Q: What surface does this minibinder cover on its target, a DUF4168 domain-containing protein from Hymenobacter?

The target is: MTLKPLLLVAGLLAATAPSFAQTTPAAVAAATQTREMAERLKLNEAQYIRLLRVNRTRLDRQQEIELANKTNPARRSTLLAELQGQYEQECSRILSPSQLSQLQQDGSLPTGVANGNG

The 91-residue starting binder is: SREEAEAIFRLVRELRREVREAPGPSPEVQAVRIVYAALILQYLREGVPPERAKRVADRASRLISAVLGAKDPEELRRAERELREYIEELQ

The two are predicted to dock like this:
Amino acid sequence: MTLKPLLLVAGLLAATAPSFAQTTPAAVAAATQTREMAERLKLNEAQYIRLLRVNRTRLDRQQEIELANKTNPARRSTLLAELQGQYEQECSRILSPSQLSQLQQDGSLPTGVANGNG
Amino acid sequence: SREEAEAIFRLVRELRREVREAPGPSPEVQAVRIVYAALILQYLREGVPPERAKRVADRASRLISAVLGAKDPEELRRAERELREYIEELQ
């Protein structure tokens, strides 16, 4: 009976085995940022999960860019600016217009990337 | 994303086919229990707070259960629409 549940479980077994290995600094920062956004914007559960994934991806990607471009500030700055643009697009796809407006009005946009600093 | 949502929905349809062909009692209940446990663990691994992970997994598993257990075409269409909408919301 359970062959197709086994396919679902096979994909999820890889996800469940290292539960303690998920405490990286980027994962902790993403969880913190997403919790704060959820309280401020009143995110529903689907928005929460999607933004958590977006924030984790952004923070992981930011770290990769910074490590790979330690000696090339111009390239680092360019890539971080692209990352910020991608992040803003992803937020606009997940948030309602009123939530996005509130995020922009509060000046509480993530401060992870400043234009020209890299 | 839309591609991920479509892939998940295809898996649910295939699971329904397997459950309907499976011998023995309550194969749909067994399948839903496995899916529920897997969803909880996946969301916890991603860093979703336990109370939110439980609410999402509860709702997703109830929607999947409605698809697996639907007996007539109208009931099935309604269950599939609700599940598709939720999967897309989560992706």

A: It covers the target's greasy N-terminal stretch, including M1, P5 and V9, and a helical patch where A46, Y48 and I49 lie between the charged E45 and R53. All structures and effects here come from computation, and none has been checked by experiment.

Q: Each step mutates the template, meaning the best binder so far. What does A7R do in helix 1, where alanine has no steady target contact?

A: It is predicted to be helpful and enters the template. R7 finds no steady partner either, but binder I8 now meets target A15, and binder V12 meets target L12. The effect may be indirect.

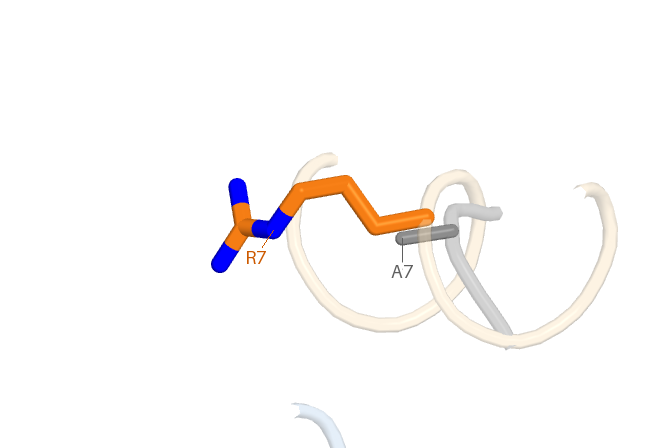
The A7R site, old side chain gray and new one orange, with no target residue (blue in close-ups) near enough to draw. These views use one predicted model apiece and draw its polar contacts as dashes; the text goes by what most predictions agree on, which may be fewer bonds.

Q: What about Q30I with E89Y? Q30 in helix 2 grazes target M1, and E89 in helix 4 rests on target A46.

A: Computed binding goes down sharply, so the template stays. I30 lies against target M1, while Y89 touches target A46 and Q47 and hydrogen-bonds with N44 and R50. However, binder L15 loses target V9 and binder V35 loses target L12, which may outweigh those additions.

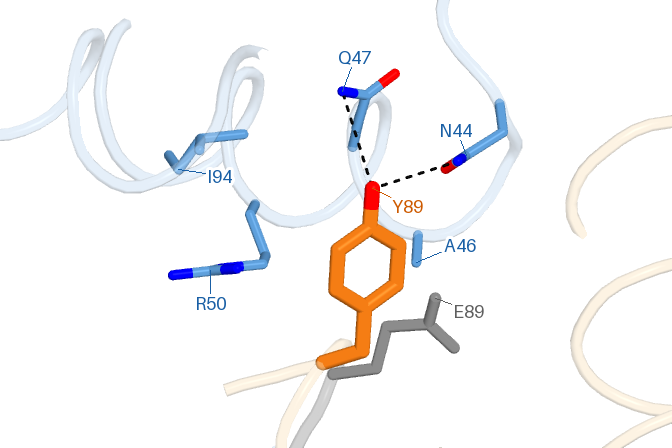
E89Y with target N44, A46, Q47 and R50.

Q: And L15N with L90G? L15 in helix 1 touches target P5, L8 and V9; L90 in helix 4 touches target A46.

A: The pair is predicted to be very harmful and is dropped. No reliable bound arrangement emerges, plausibly because nonpolar bulk disappears from both patches at once.

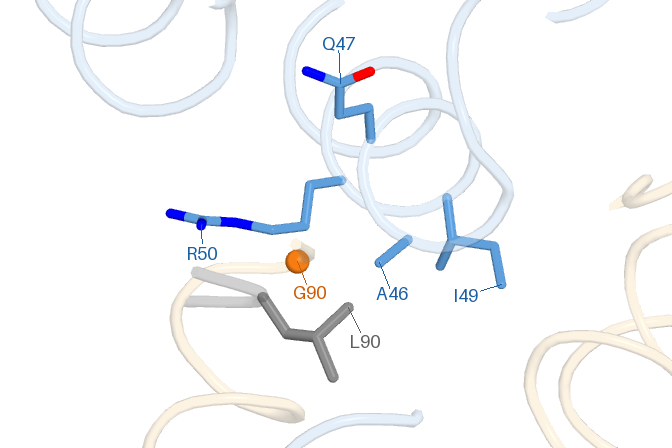
L90G with target A46, I49 and R50.

Q: P27 in helix 2 only brushes target M1, and L90 sits on target A46. How do P27L and L90Y fare?

A: They are predicted to strengthen binding, and both are kept. L27 covers target M1 and P5, and Y90 spreads across target E45, A46 and I49. Binder Q42 also gains a hydrogen bond to the backbone of target T16, though some packing elsewhere is lost. Larger side chains probably cover both patches better, but the credit cannot be divided.

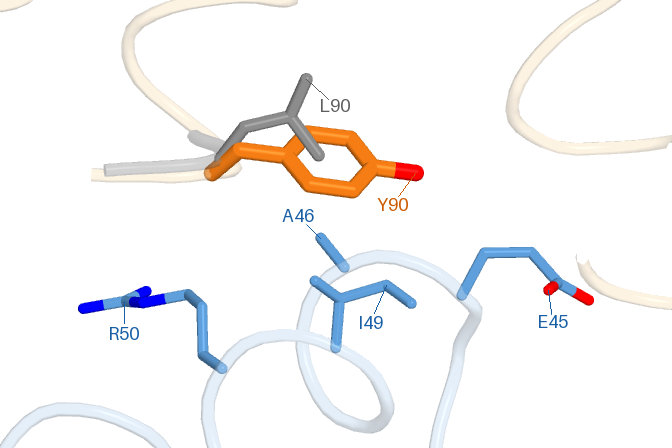
L90Y with target E45, A46, I49 and R50.

Q: What follows from L27V and Y43L in helix 2? L27 contacts target M1 and P5, and Y43 contacts target I49.

A: Computed binding goes down, and neither is retained. L43 still meets target I49, but V27 reaches only target P5. Valine may be too short, although losing the aromatic ring or packing elsewhere could also matter.

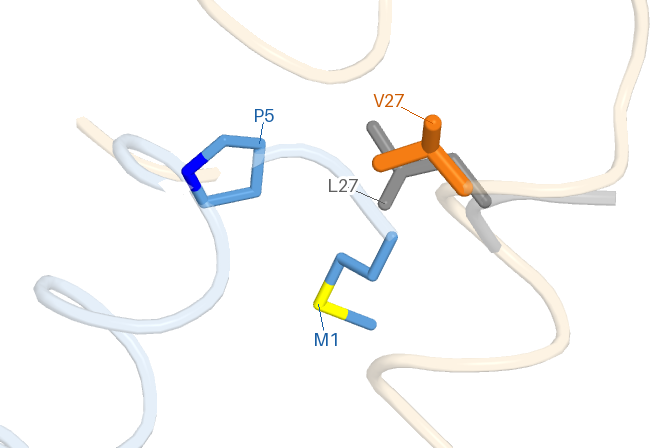
L27V with target M1 and P5.

Q: E4 in helix 1 has no lasting contact with the target. What does E4R do?

A: It is predicted to weaken binding, leaving the template unchanged. R4 reaches target A15 but puts positive charge near target R53, and binder L39 loses target L13. Repulsion may contribute in this arrangement.

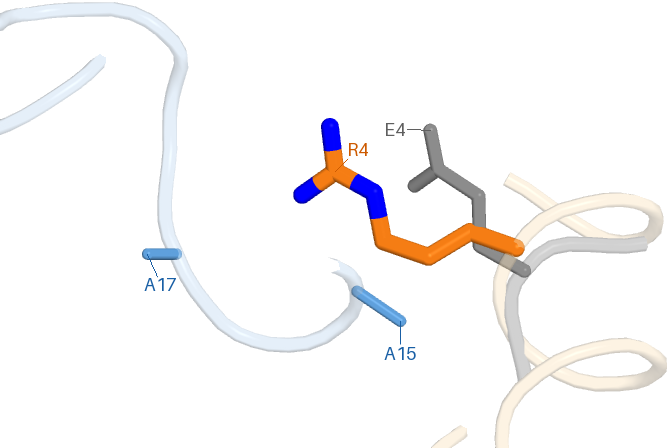
E4R with target A15 and A17.

Q: How about E46W with Y90E? E46 in helix 2 touches target P18 and forms a salt bridge with R53; Y90 covers target E45, A46 and I49.

A: Computed binding falls steeply, and the pair is discarded. The binder cannot be placed with confidence. Tryptophan cannot form the salt bridge, and E90 would bring negative charge toward target E45, so either could be responsible.

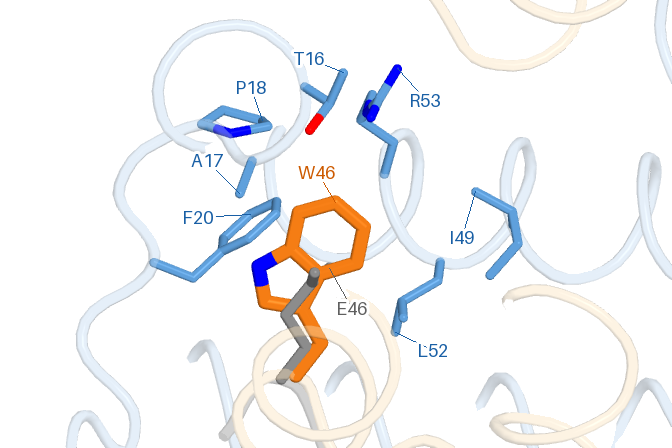
E46W with target P18, F20, I49 and R53.

Q: And I34M with Y90Q? I34 in helix 2 lies against target M1 and V9, and Y90 against target E45, A46 and I49.

A: This is predicted to be very harmful and is not carried forward. There is no trustworthy complex to inspect. Replacing a branched side chain and a ring with flexible ones may loosen both patches.

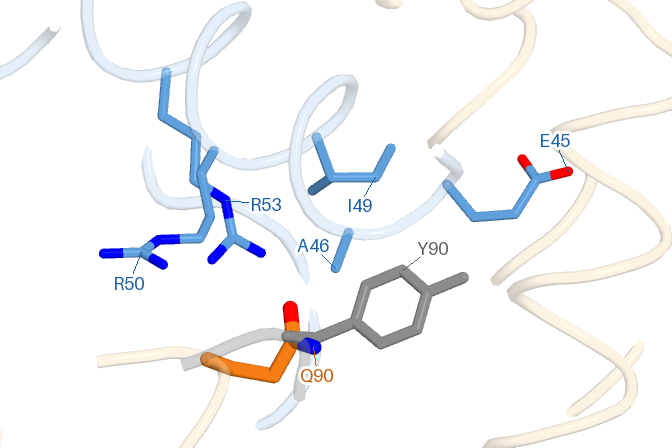
Y90Q with target E45, A46 and I49.

Q: I8 in helix 1 nestles against target L12, A15 and T16. What happens with I8F?

A: Computed binding goes down, so isoleucine stays. F8 keeps the same partners, but binder V12 loses target L12, and binder Q42 loses its bond to the backbone of target T16. The ring may crowd its neighbors away from the target.

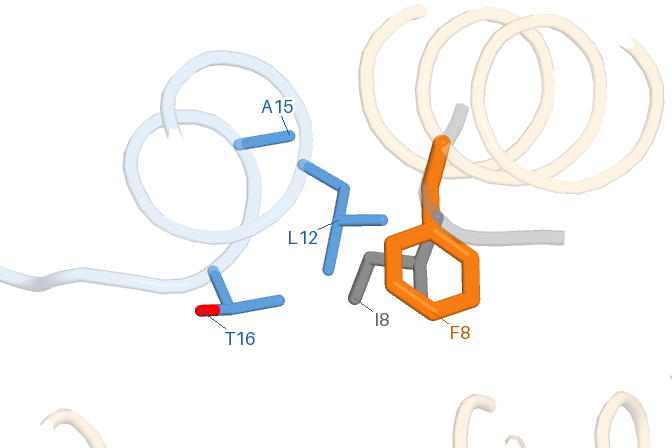
I8F with target L12, A15 and T16.

Q: What if that same I8 takes I8V, alongside L15F at the leucine touching target P5, L8 and V9?

A: The combination is predicted to weaken binding greatly and is set aside. The binder shifts, V8 retains only target L12, and F15 has no stable partner. Binder L11, V12 and E14 lose contacts too, suggesting that this face of helix 1 depends on side-chain shape as well as greasiness.

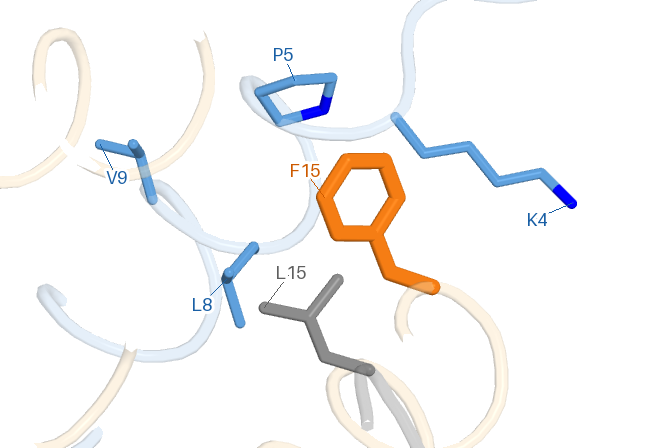
L15F with target K4, P5, L8 and V9.

Q: What about E14D with E46D? E14 in helix 1 leans on target L8, while E46 meets target P18 and pairs with R53.

A: There is a large drop in computed binding, and both glutamates stay. D14 still touches target L8, but D46 rests against target F20 without the salt bridge, and some nonpolar contacts elsewhere vanish. Aspartate keeps the charge but, being a carbon shorter, probably lacks the reach.

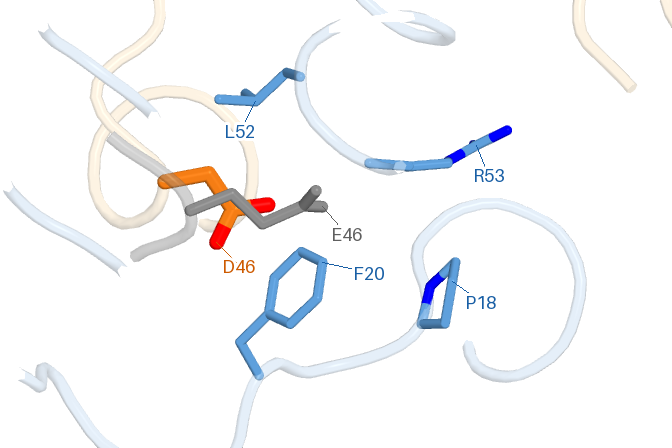
E46D with target P18, F20 and R53.

Q: How does E4R fare with A31I? E4 has no steady partner, and A31 in helix 2 just skims target M1 and V9.

A: Computed binding goes up, and both join the template. I31 settles on target V9, which binder I34 gives up. R4 touches target A15, now with no sign of crowding the charge of target R53. Since E4R alone is predicted to be harmful on the same template, the gain likely comes from isoleucine filling space over V9, by itself or in concert with the arginine.

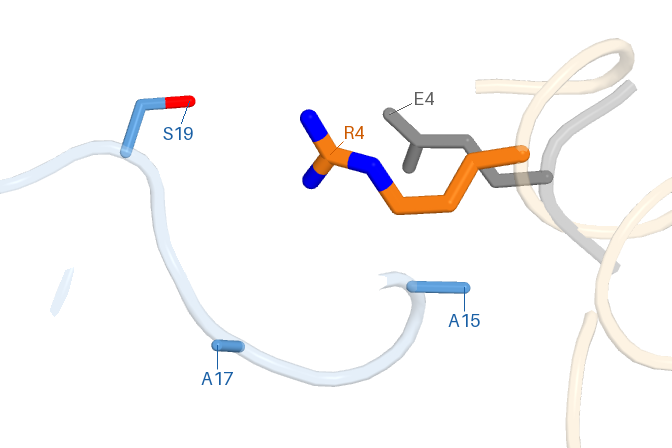
E4R with target A15, A17 and S19.

Q: And E46Q with E89A? E46 has its contacts with target P18 and R53, and E89 rests on target A46.

A: They are predicted to be harmful and are left out. Q46 keeps target P18 but trades the salt bridge to R53 for a hydrogen bond, while A89 hardly reaches target A46 and R50. Lost charge pairing, reduced packing or both may explain it.

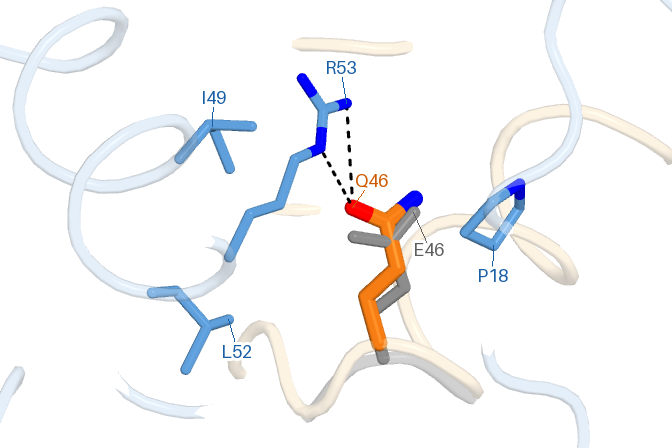
E46Q with target P18, I49 and R53.

Q: R52 in helix 3 lies along target E45 and Y48, forming a salt bridge with E45. What does R52Q do?

A: It is predicted to weaken binding severely, so arginine remains. Q52 still touches target E45, but the salt bridge and the Y48 contact are gone. Arginine appears to supply both a complementary charge and the length to reach the ring.

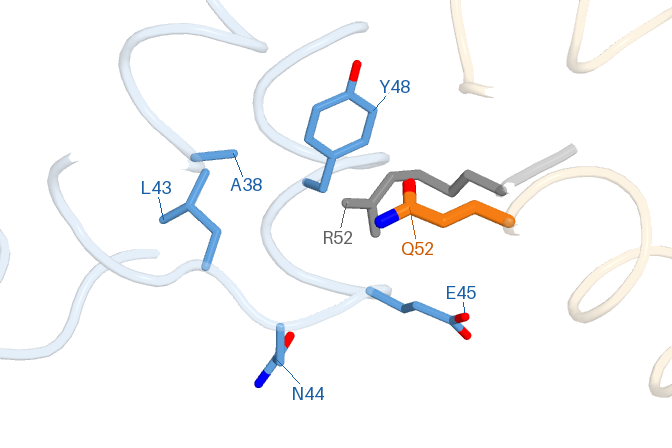
R52Q with target E45 and Y48.

Q: What about E89Y alone, replacing the glutamate that rests on target A46?

A: Computed binding goes down, and the template keeps E89. Y89 holds on to target A46 and adds a backbone hydrogen bond with target R50, so the contacts do not explain the decline.

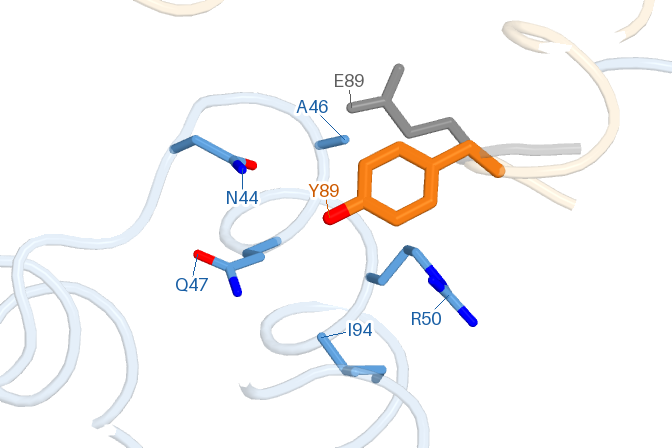
E89Y with target N44, A46, Q47 and R50.

Q: What does Y90H do, given that the tyrosine spans target E45, A46 and I49?

A: It is predicted to be very harmful and is not adopted. H90 keeps target A46 and I49 and makes a backbone hydrogen bond with R53, but loses E45. The smaller, more polar ring probably covers this patch less well.

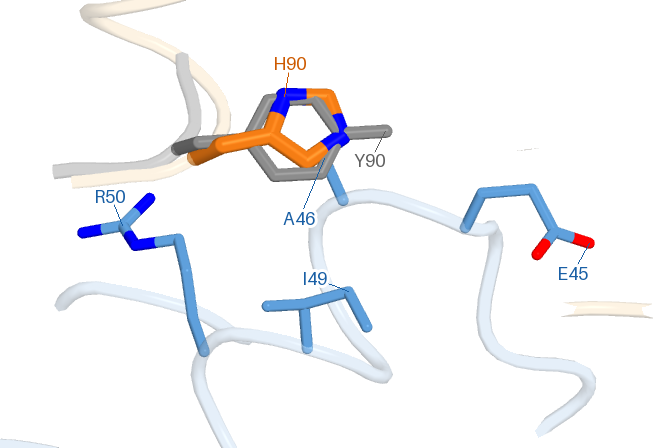
Y90H with target E45, A46 and I49.

Q: And E18Y with Q42H? E18 in helix 1 touches target K4 and P5, with a salt bridge to K4. Q42 in helix 2 hydrogen-bonds to the side chain and backbone of target T16 and touches A17 and P18.

A: Computed binding goes far down, and the template stands. Y18 touches target K4, P5 and L8 without the salt bridge. H42 exchanges the bonds to target T16 for one to the backbone of P18. The lost polar pairings are plausible causes, though their effects cannot be separated.

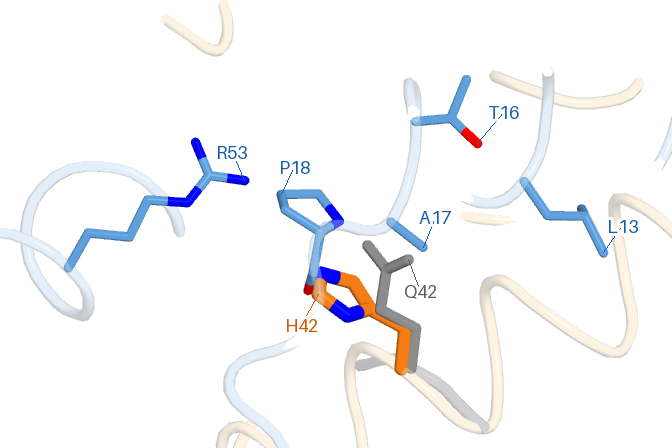
Q42H with target T16, A17 and P18.

Q: Which design comes out best overall?

A: The template carrying E4R, A7R, P27L, A31I and L90Y, which is predicted to bind far better than the start, with a confidently modelled interface.

Its sequence is: SRERAERIFRLVRELRREVREAPGPSLEVQIVRIVYAALILQYLREGVPPERAKRVADRASRLISAVLGAKDPEELRRAERELREYIEEYQ

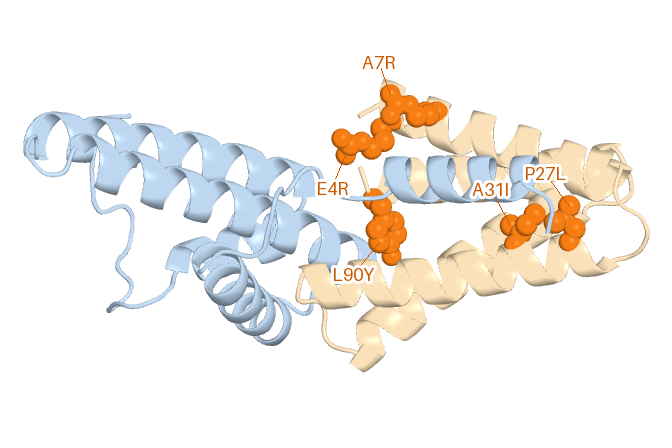
The final complex, target pale blue and binder pale orange, with side chains that differ from the start as orange spheres.

Q: What does this target want from a binder?

A: Along the target's N-terminal stretch, the predictions favor well-fitted aliphatic side chains: binder I8 and L15 from helix 1, and L27 and I31 from helix 2. Over target E45, A46 and I49, they favor a broad tyrosine at binder position 90.

Around that packing, they favor long polar side chains matched to their partners. The clearest case is binder R52 against target E45. Binder E46 with target R53, binder E18 with target K4, and binder Q42 with target T16 also look valuable, though that evidence comes from paired mutations.

The predictions disfavor shortening or neutralizing those charged side chains, placing aromatic rings at binder positions 8, 89 and probably 15, and replacing Y90 with something smaller and more polar.